# Minibinder design against a Sphingobacteriaceae CHAP domain-containing protein

Target sequence: MASLRDRILHIAQNEIGVREATGHNDGKRVEEYLRYTHLGKGHQWCAAFVSWCYGQAGLSQPRNPWSPALFPKARTYGAMRSTSATIVETQSLSRIFGDVASLQNNIHYADIFGIYSPTARRINHVGLVKGVQEQYLITIEGNSSDKVESRRRHLSTIYALADWIGDN

Starting binder: MDWQDDRTAASMLRSYLQQYRRHKDDPNGPEAKELRSMLKQMAAALREYDASFFDNEEDREFMESLLREI

A model of the two together, with the target as the first chain:
């Protein structure tokens, strides 16, 4: 029987290639992700997409379109959820996950990653961990270049990770 | 990149508060409960509320009351 982590990633993988109709956070499938979080078109949808993938796998949480809401203290590893998040804390996350063996043992696939924006002063983008290759996360993300796509992101760009699944 | 920012959060909060008000006669219904849960999650993730997040005092006071329930 496939794990919850396998199911979430299978669901997300099948969505790769879904894209916005006009570039304004719209399109039938994009609006389905947003509707899962009680929003209409025109909202940035990265967290709605992650929420939707979890929901399709049978998990009721997380379910929120706002990226910082996916990182409550109890679920977050690798970073502080403080309003005082600093360059030192960001560097600490990079330092902690700089060892390849530690990365592969401590970062769980289907977990949620968050990217911090100094301008927004918060996590402002999220996606799913598909895997780890060297110092990179392999991801599946919504609202990336107006579509669902897989990317390769260096760990130095990752502010936090959230585990909503545990050992299931 | 121009991903989510405080204007995004404000827009989402306003939409949810408007939707939630439509359920004042059925506050324990499933949609009202879901909206309340999502509002609580957003409030908990916000460390500081800018006055511009809310159009009026009643919405701000409601959000504060939700935080007291956590």
């Amino acid at each position: 029987m496939a794990s919850l982590r396998d199911r979430i990633l299978h669901i997300a993988q099948n969505e790769i290639g879904v894209r916005e109709a006009t570039g304004h956070n719209d399109g039938k499938r994009v609006e389905e992700y947003l509707r899962y979080t009680h929003l209409g078109k025109g909202h940035q949808w990265c967290a709605a997409f992650v929420s939707w993938c979890y929901g399709q796998a049978g998990l009721s949480q997380p379910r929120n379109p706002w990226s910082p809401a996916l990182f409550p203290k109890a679920r977050t590893y690798g970073a502080m959820r403080s309003t005082s998040a600093t360059i030192v804390e960001t560097q600490s996350l990079s330092r902690i996950f700089g060892d390849v063996a530690s990365l592969q043992n401590n970062i769980h696939y289907a977990d949620i990653f968050g990217i911090y924006s100094p301008t927004a002063r918060r996590i402002n983008h999220v996606g799913l961990v598909k895997g780890v290759q060297e110092q990179y996360l392999i991801t599946i993300e919504g609202n990336s270049s107006d579509k669902v796509e897989s990317r390769r992101r260096h760990l130095s760009t990752i502010y936090a990770l959230a585990d909503w699944i545990g050992d299931n | 990149m121009d991903w989510q920012d405080d204007r995004t959060a404000a827009s989402m909060l306003r939409s949810y508060l408007q939707q939630y008000r439509r359920h004042k006669d059925d506050p324990n219904g499933p949609e009202a409960k879901e909206l309340r849960s999502m509002l609580k999650q957003m409030a908990a993730a916000l460390r500081e509320y800018d006055a511009s997040f809310f159009d009026n005092e009643e919405d701000r006071e409601f959000m504060e009351s939700l935080l007291r329930e956590i």

All structures and binding effects described here are computed, not measured.

## 1. Q4L/A45G

Binder Q4 hydrogen-bonds to target Q44, P65, S67 and N124, while binder A45 packs against target W66 and P68. The pair scores far below the starting design. L4 keeps only packing against Q44 and W66, and G45 hardly reaches the target. Leucine's lack of polar groups is a likely cause, though glycine may contribute.

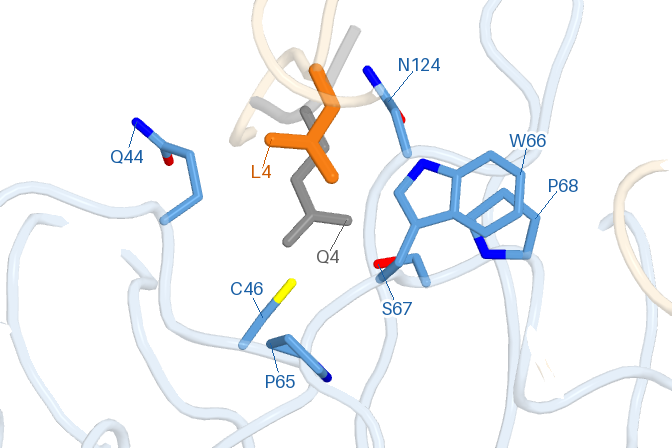
Q4L near target Q44, W66 and S67, with the old side chain gray, the new one orange and target residues blue. In every panel, a dashed line is a polar contact in that particular model; the text goes by what most predictions agree on, which may be fewer bonds.

## 2. Q4P/K33R

Binder Q4 holds its hydrogen-bond network, and K33 has no stable target contact. Predicted binding is much weaker with both replaced. P4 makes only a backbone hydrogen bond to target R122, and R33 stays unengaged. Proline cannot donate hydrogen bonds, which points toward position 4.

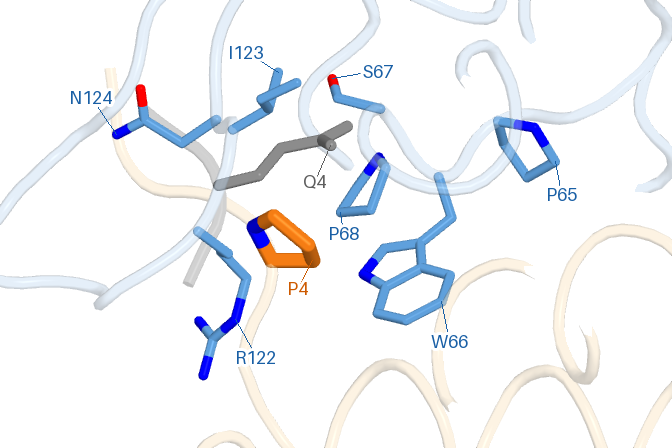
Q4P near target S67, R122 and N124.

## 3. M38I/Q41G

In the binder's second helix, M38 packs against target T37 and H38, and Q41 hydrogen-bonds to target Q61 and N64. This variant is predicted to bind better and becomes the running best. I38 retains the T37 contact and a backbone bond to target N64, G41 only grazes the target, and binder S37 now bonds to Q61. More compact side chains may seat the helix better, but neither substitution is tested alone.

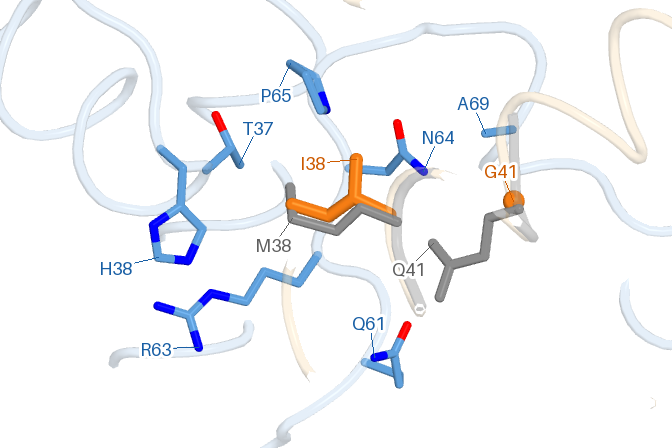
M38I/Q41G near target T37, H38, Q61 and N64.

## 4. T8D

Binder T8, in the first helix, hydrogen-bonds to target Q44 and rests on W66. Aspartate scores level with the running best and is not kept. D8 only brushes Q44, suggesting that threonine's contacts are dispensable.

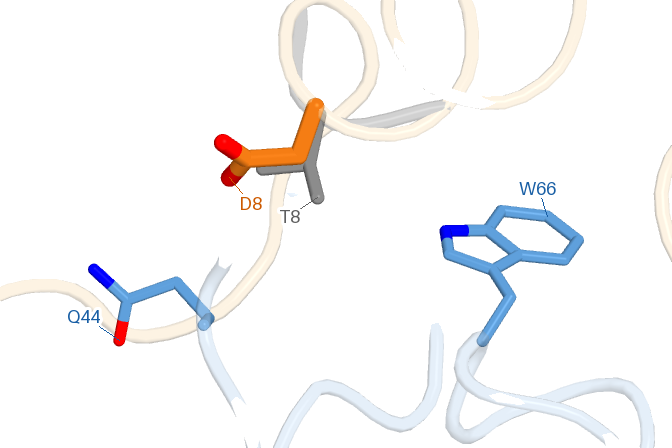
T8D beside target Q44 and W66.

## 5. A9P/E31Q

Binder A9 lies against target W66, and binder E31 against target H38. Replacing both is computed to be unfavorable. P9 still meets W66, but Q31 nearly loses H38 and the binder shifts. Proline may distort the first helix, although the lost charge could also matter.

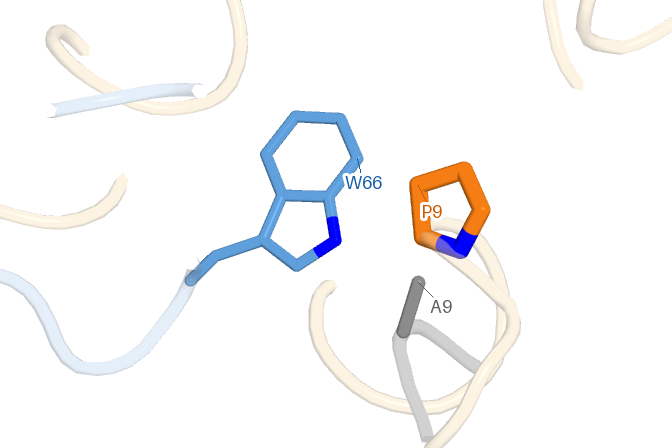
A9P beside target W66.

## 6. S15A

Binder S15 makes only glancing contact with target H38 and L39. Predicted binding is essentially unchanged with alanine, so serine stays. A15 just skims L39, and the hydroxyl seems to add little.

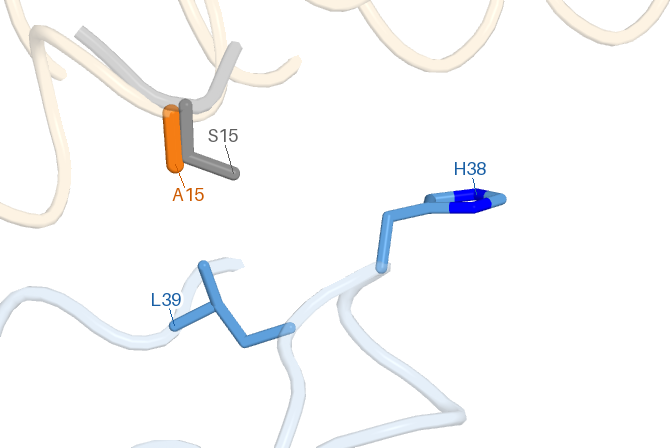
S15A near target H38 and L39.

## 7. Q19L

Binder Q19 hydrogen-bonds to the backbone of target H38. The leucine variant scores about the same as the running best and is set aside. L19 cannot form that bond, which therefore appears optional.

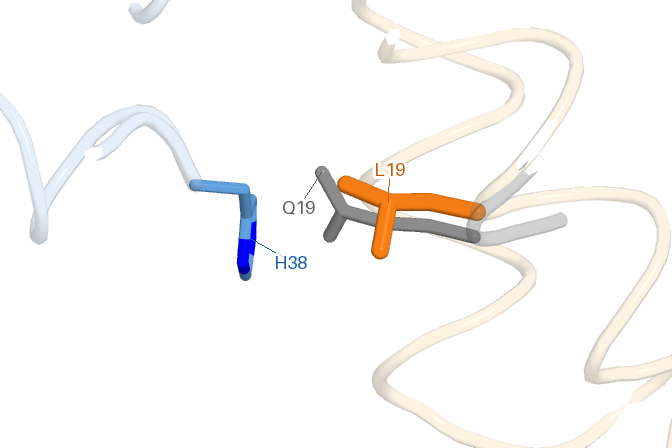
Q19L beside target H38.

## 8. Q4N/M12T

Alongside the network at binder Q4, binder M12 packs against target L39, H43, P65 and W66. The double substitution is a far poorer predicted binder. Both new residues make only marginal contact, and the binder moves. Asparagine is probably too short for glutamine's bonds and threonine too small for methionine's site, but their effects cannot be separated.

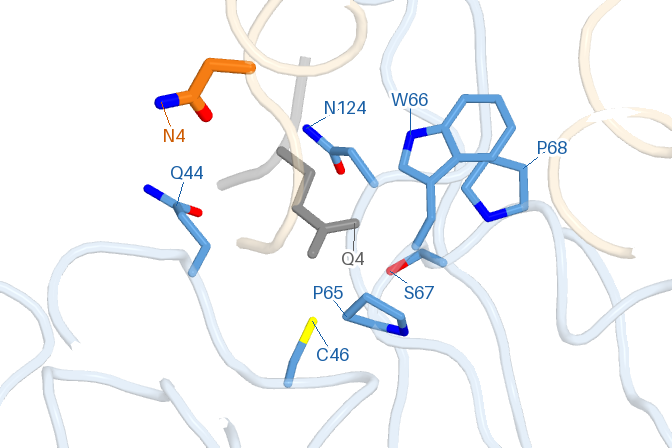
Q4N near target Q44, P65, S67 and N124.

## 9. Q4P

Binder Q4, with its bonds to target Q44, P65, S67 and N124, is now replaced alone. Proline scores below the running best. P4 has no lasting contact and the binder repositions, supporting the idea that glutamine anchors the N-terminal loop.

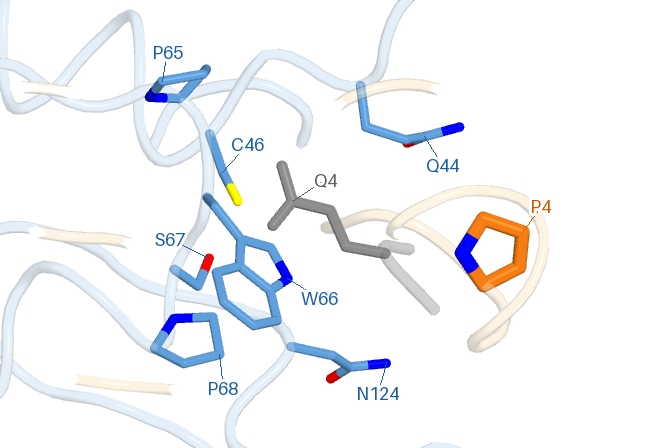
Q4P near target Q44, P65, S67 and N124.

## 10. M1A/E34D

Binder M1 scarcely reaches target D146, while binder E34 packs against target H38 and R63 and forms a salt bridge with R63. The variant is predicted to bind worse. Yet A1 gains backbone bonds to target E20, N25 and D146, and D34 keeps the salt bridge. Binder Q4 loses contacts with target Q44, which may outweigh the gains.

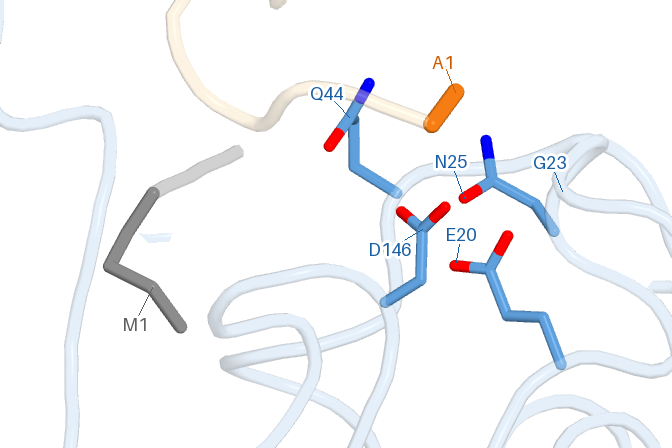
M1A near target E20, N25 and D146, with the old binder overlaid on the new pose.

## 11. Y49K/F53R

In a binder loop, Y49 packs against target R122 and F53 grazes it. This pair is computed to be unfavorable. Neither new residue holds a target contact. Positive charges may sit poorly near R122, or losing two aromatic rings may loosen the binder's own packing.

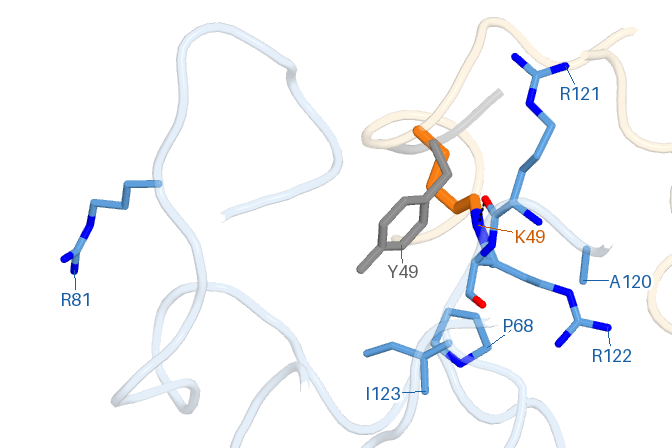
Y49K near target R121 and R122.

## 12. D6A

Binder D6 forms salt bridges with target R121 and R122. With alanine, predicted binding is much weaker. A6 has no persistent contact and the binder shifts, so this charge pairing probably holds the start of the first helix in place.

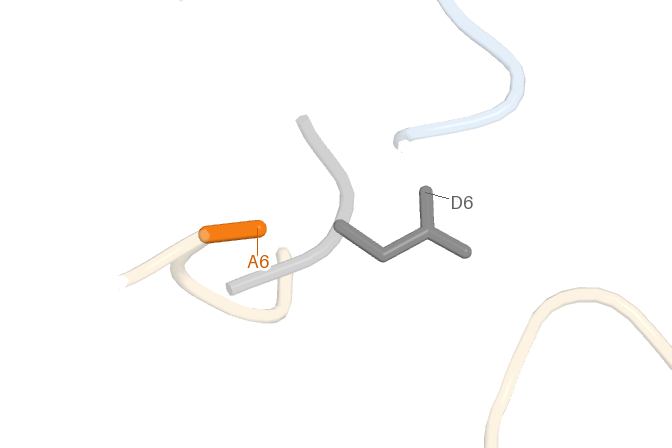
D6A with the old binder overlaid on the new pose and no target residue close enough to draw.

## 13. D2Q

Binder D2 bonds to target Q44 through its own backbone. Glutamine makes no appreciable difference to predicted binding and is not adopted. Q2 hardly meets Q44, implying that neither the bond nor the charge matters much.

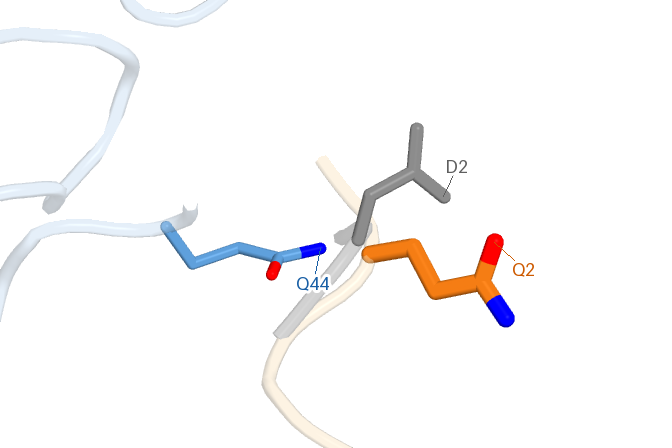
D2Q beside target Q44.

## 14. Y16M

Binder Y16 hydrogen-bonds to the backbone of target T37 and packs against H38, L39 and P65. Methionine scores on a par with the running best, and tyrosine stays. M16 loses the bond but preserves the packing, so hydrophobic bulk may be enough.

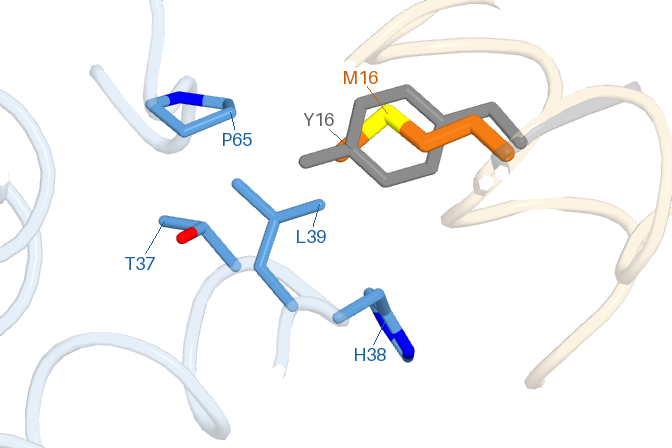
Y16M near target T37, H38, L39 and P65.

## 15. D5E/E48R

Binder D5 lightly touches target W66 and A120, as binder E48 does target F71 and K73. The result is a poorer predicted binder. Both residues lose contact and the binding position changes. Arginine may be repelled by K73, though D5E could share responsibility.

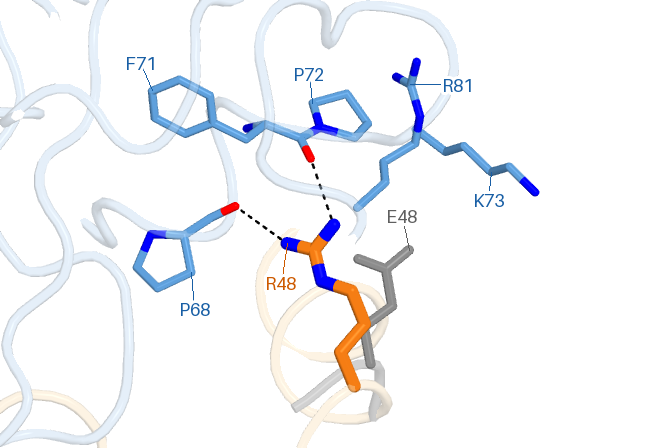
E48R near target F71, K73 and R81.

## 16. Y49F

Binder Y49 rests against target R122. With phenylalanine, predicted binding is stronger, and this becomes the running best. F49 has no stable target contact, so the interface does not explain the gain. The less polar ring might pack better within the binder.

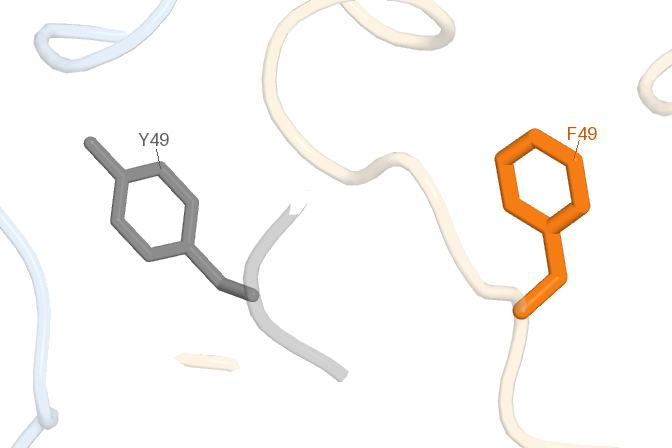
Y49F with the old binder overlaid on the new pose and no target residue near enough to show.

## The best design

The best design carries M38I/Q41G/Y49F and is predicted to bind far better than the start, with a confidently modelled interface.

Final sequence: MDWQDDRTAASMLRSYLQQYRRHKDDPNGPEAKELRSILKGMAAALREFDASFFDNEEDREFMESLLREI

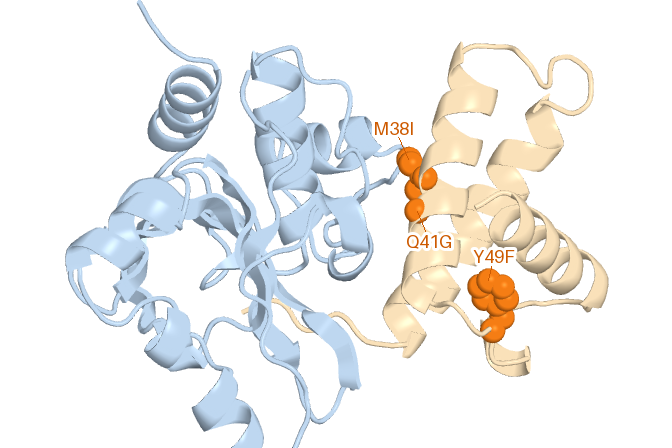
The final complex, with the target pale blue, the binder pale orange and side chains that differ from the start as orange spheres.

## What the predictions favor

The predictions favor two polar anchors on the binder: glutamine at position 4, bonding to target S67 and the P65 backbone, and an acidic residue at position 6, paired with target R122. Every variant that replaces either scores lower.

Hydrophobic side chains carry much of the remaining modelled interface. Binder A9, M12, M42 and L46 surround target W66, while a bulky residue at binder position 16, tyrosine or methionine, covers target H38, L39 and P65. Along the second helix, E34 pairs with target R63, and I38 together with G41 is preferred. Phenylalanine is favored over tyrosine at binder position 49, and positions 2, 8, 15 and 19 tolerate the substitutions tried.

Changes to avoid are removing the charge at binder position 6 and placing proline at position 4. On evidence from paired substitutions only, the predictions also disfavor leucine or asparagine at position 4, proline at 9, a small residue at 12, and positive charges at 48, 49 and 53, near the target's K73 and R122.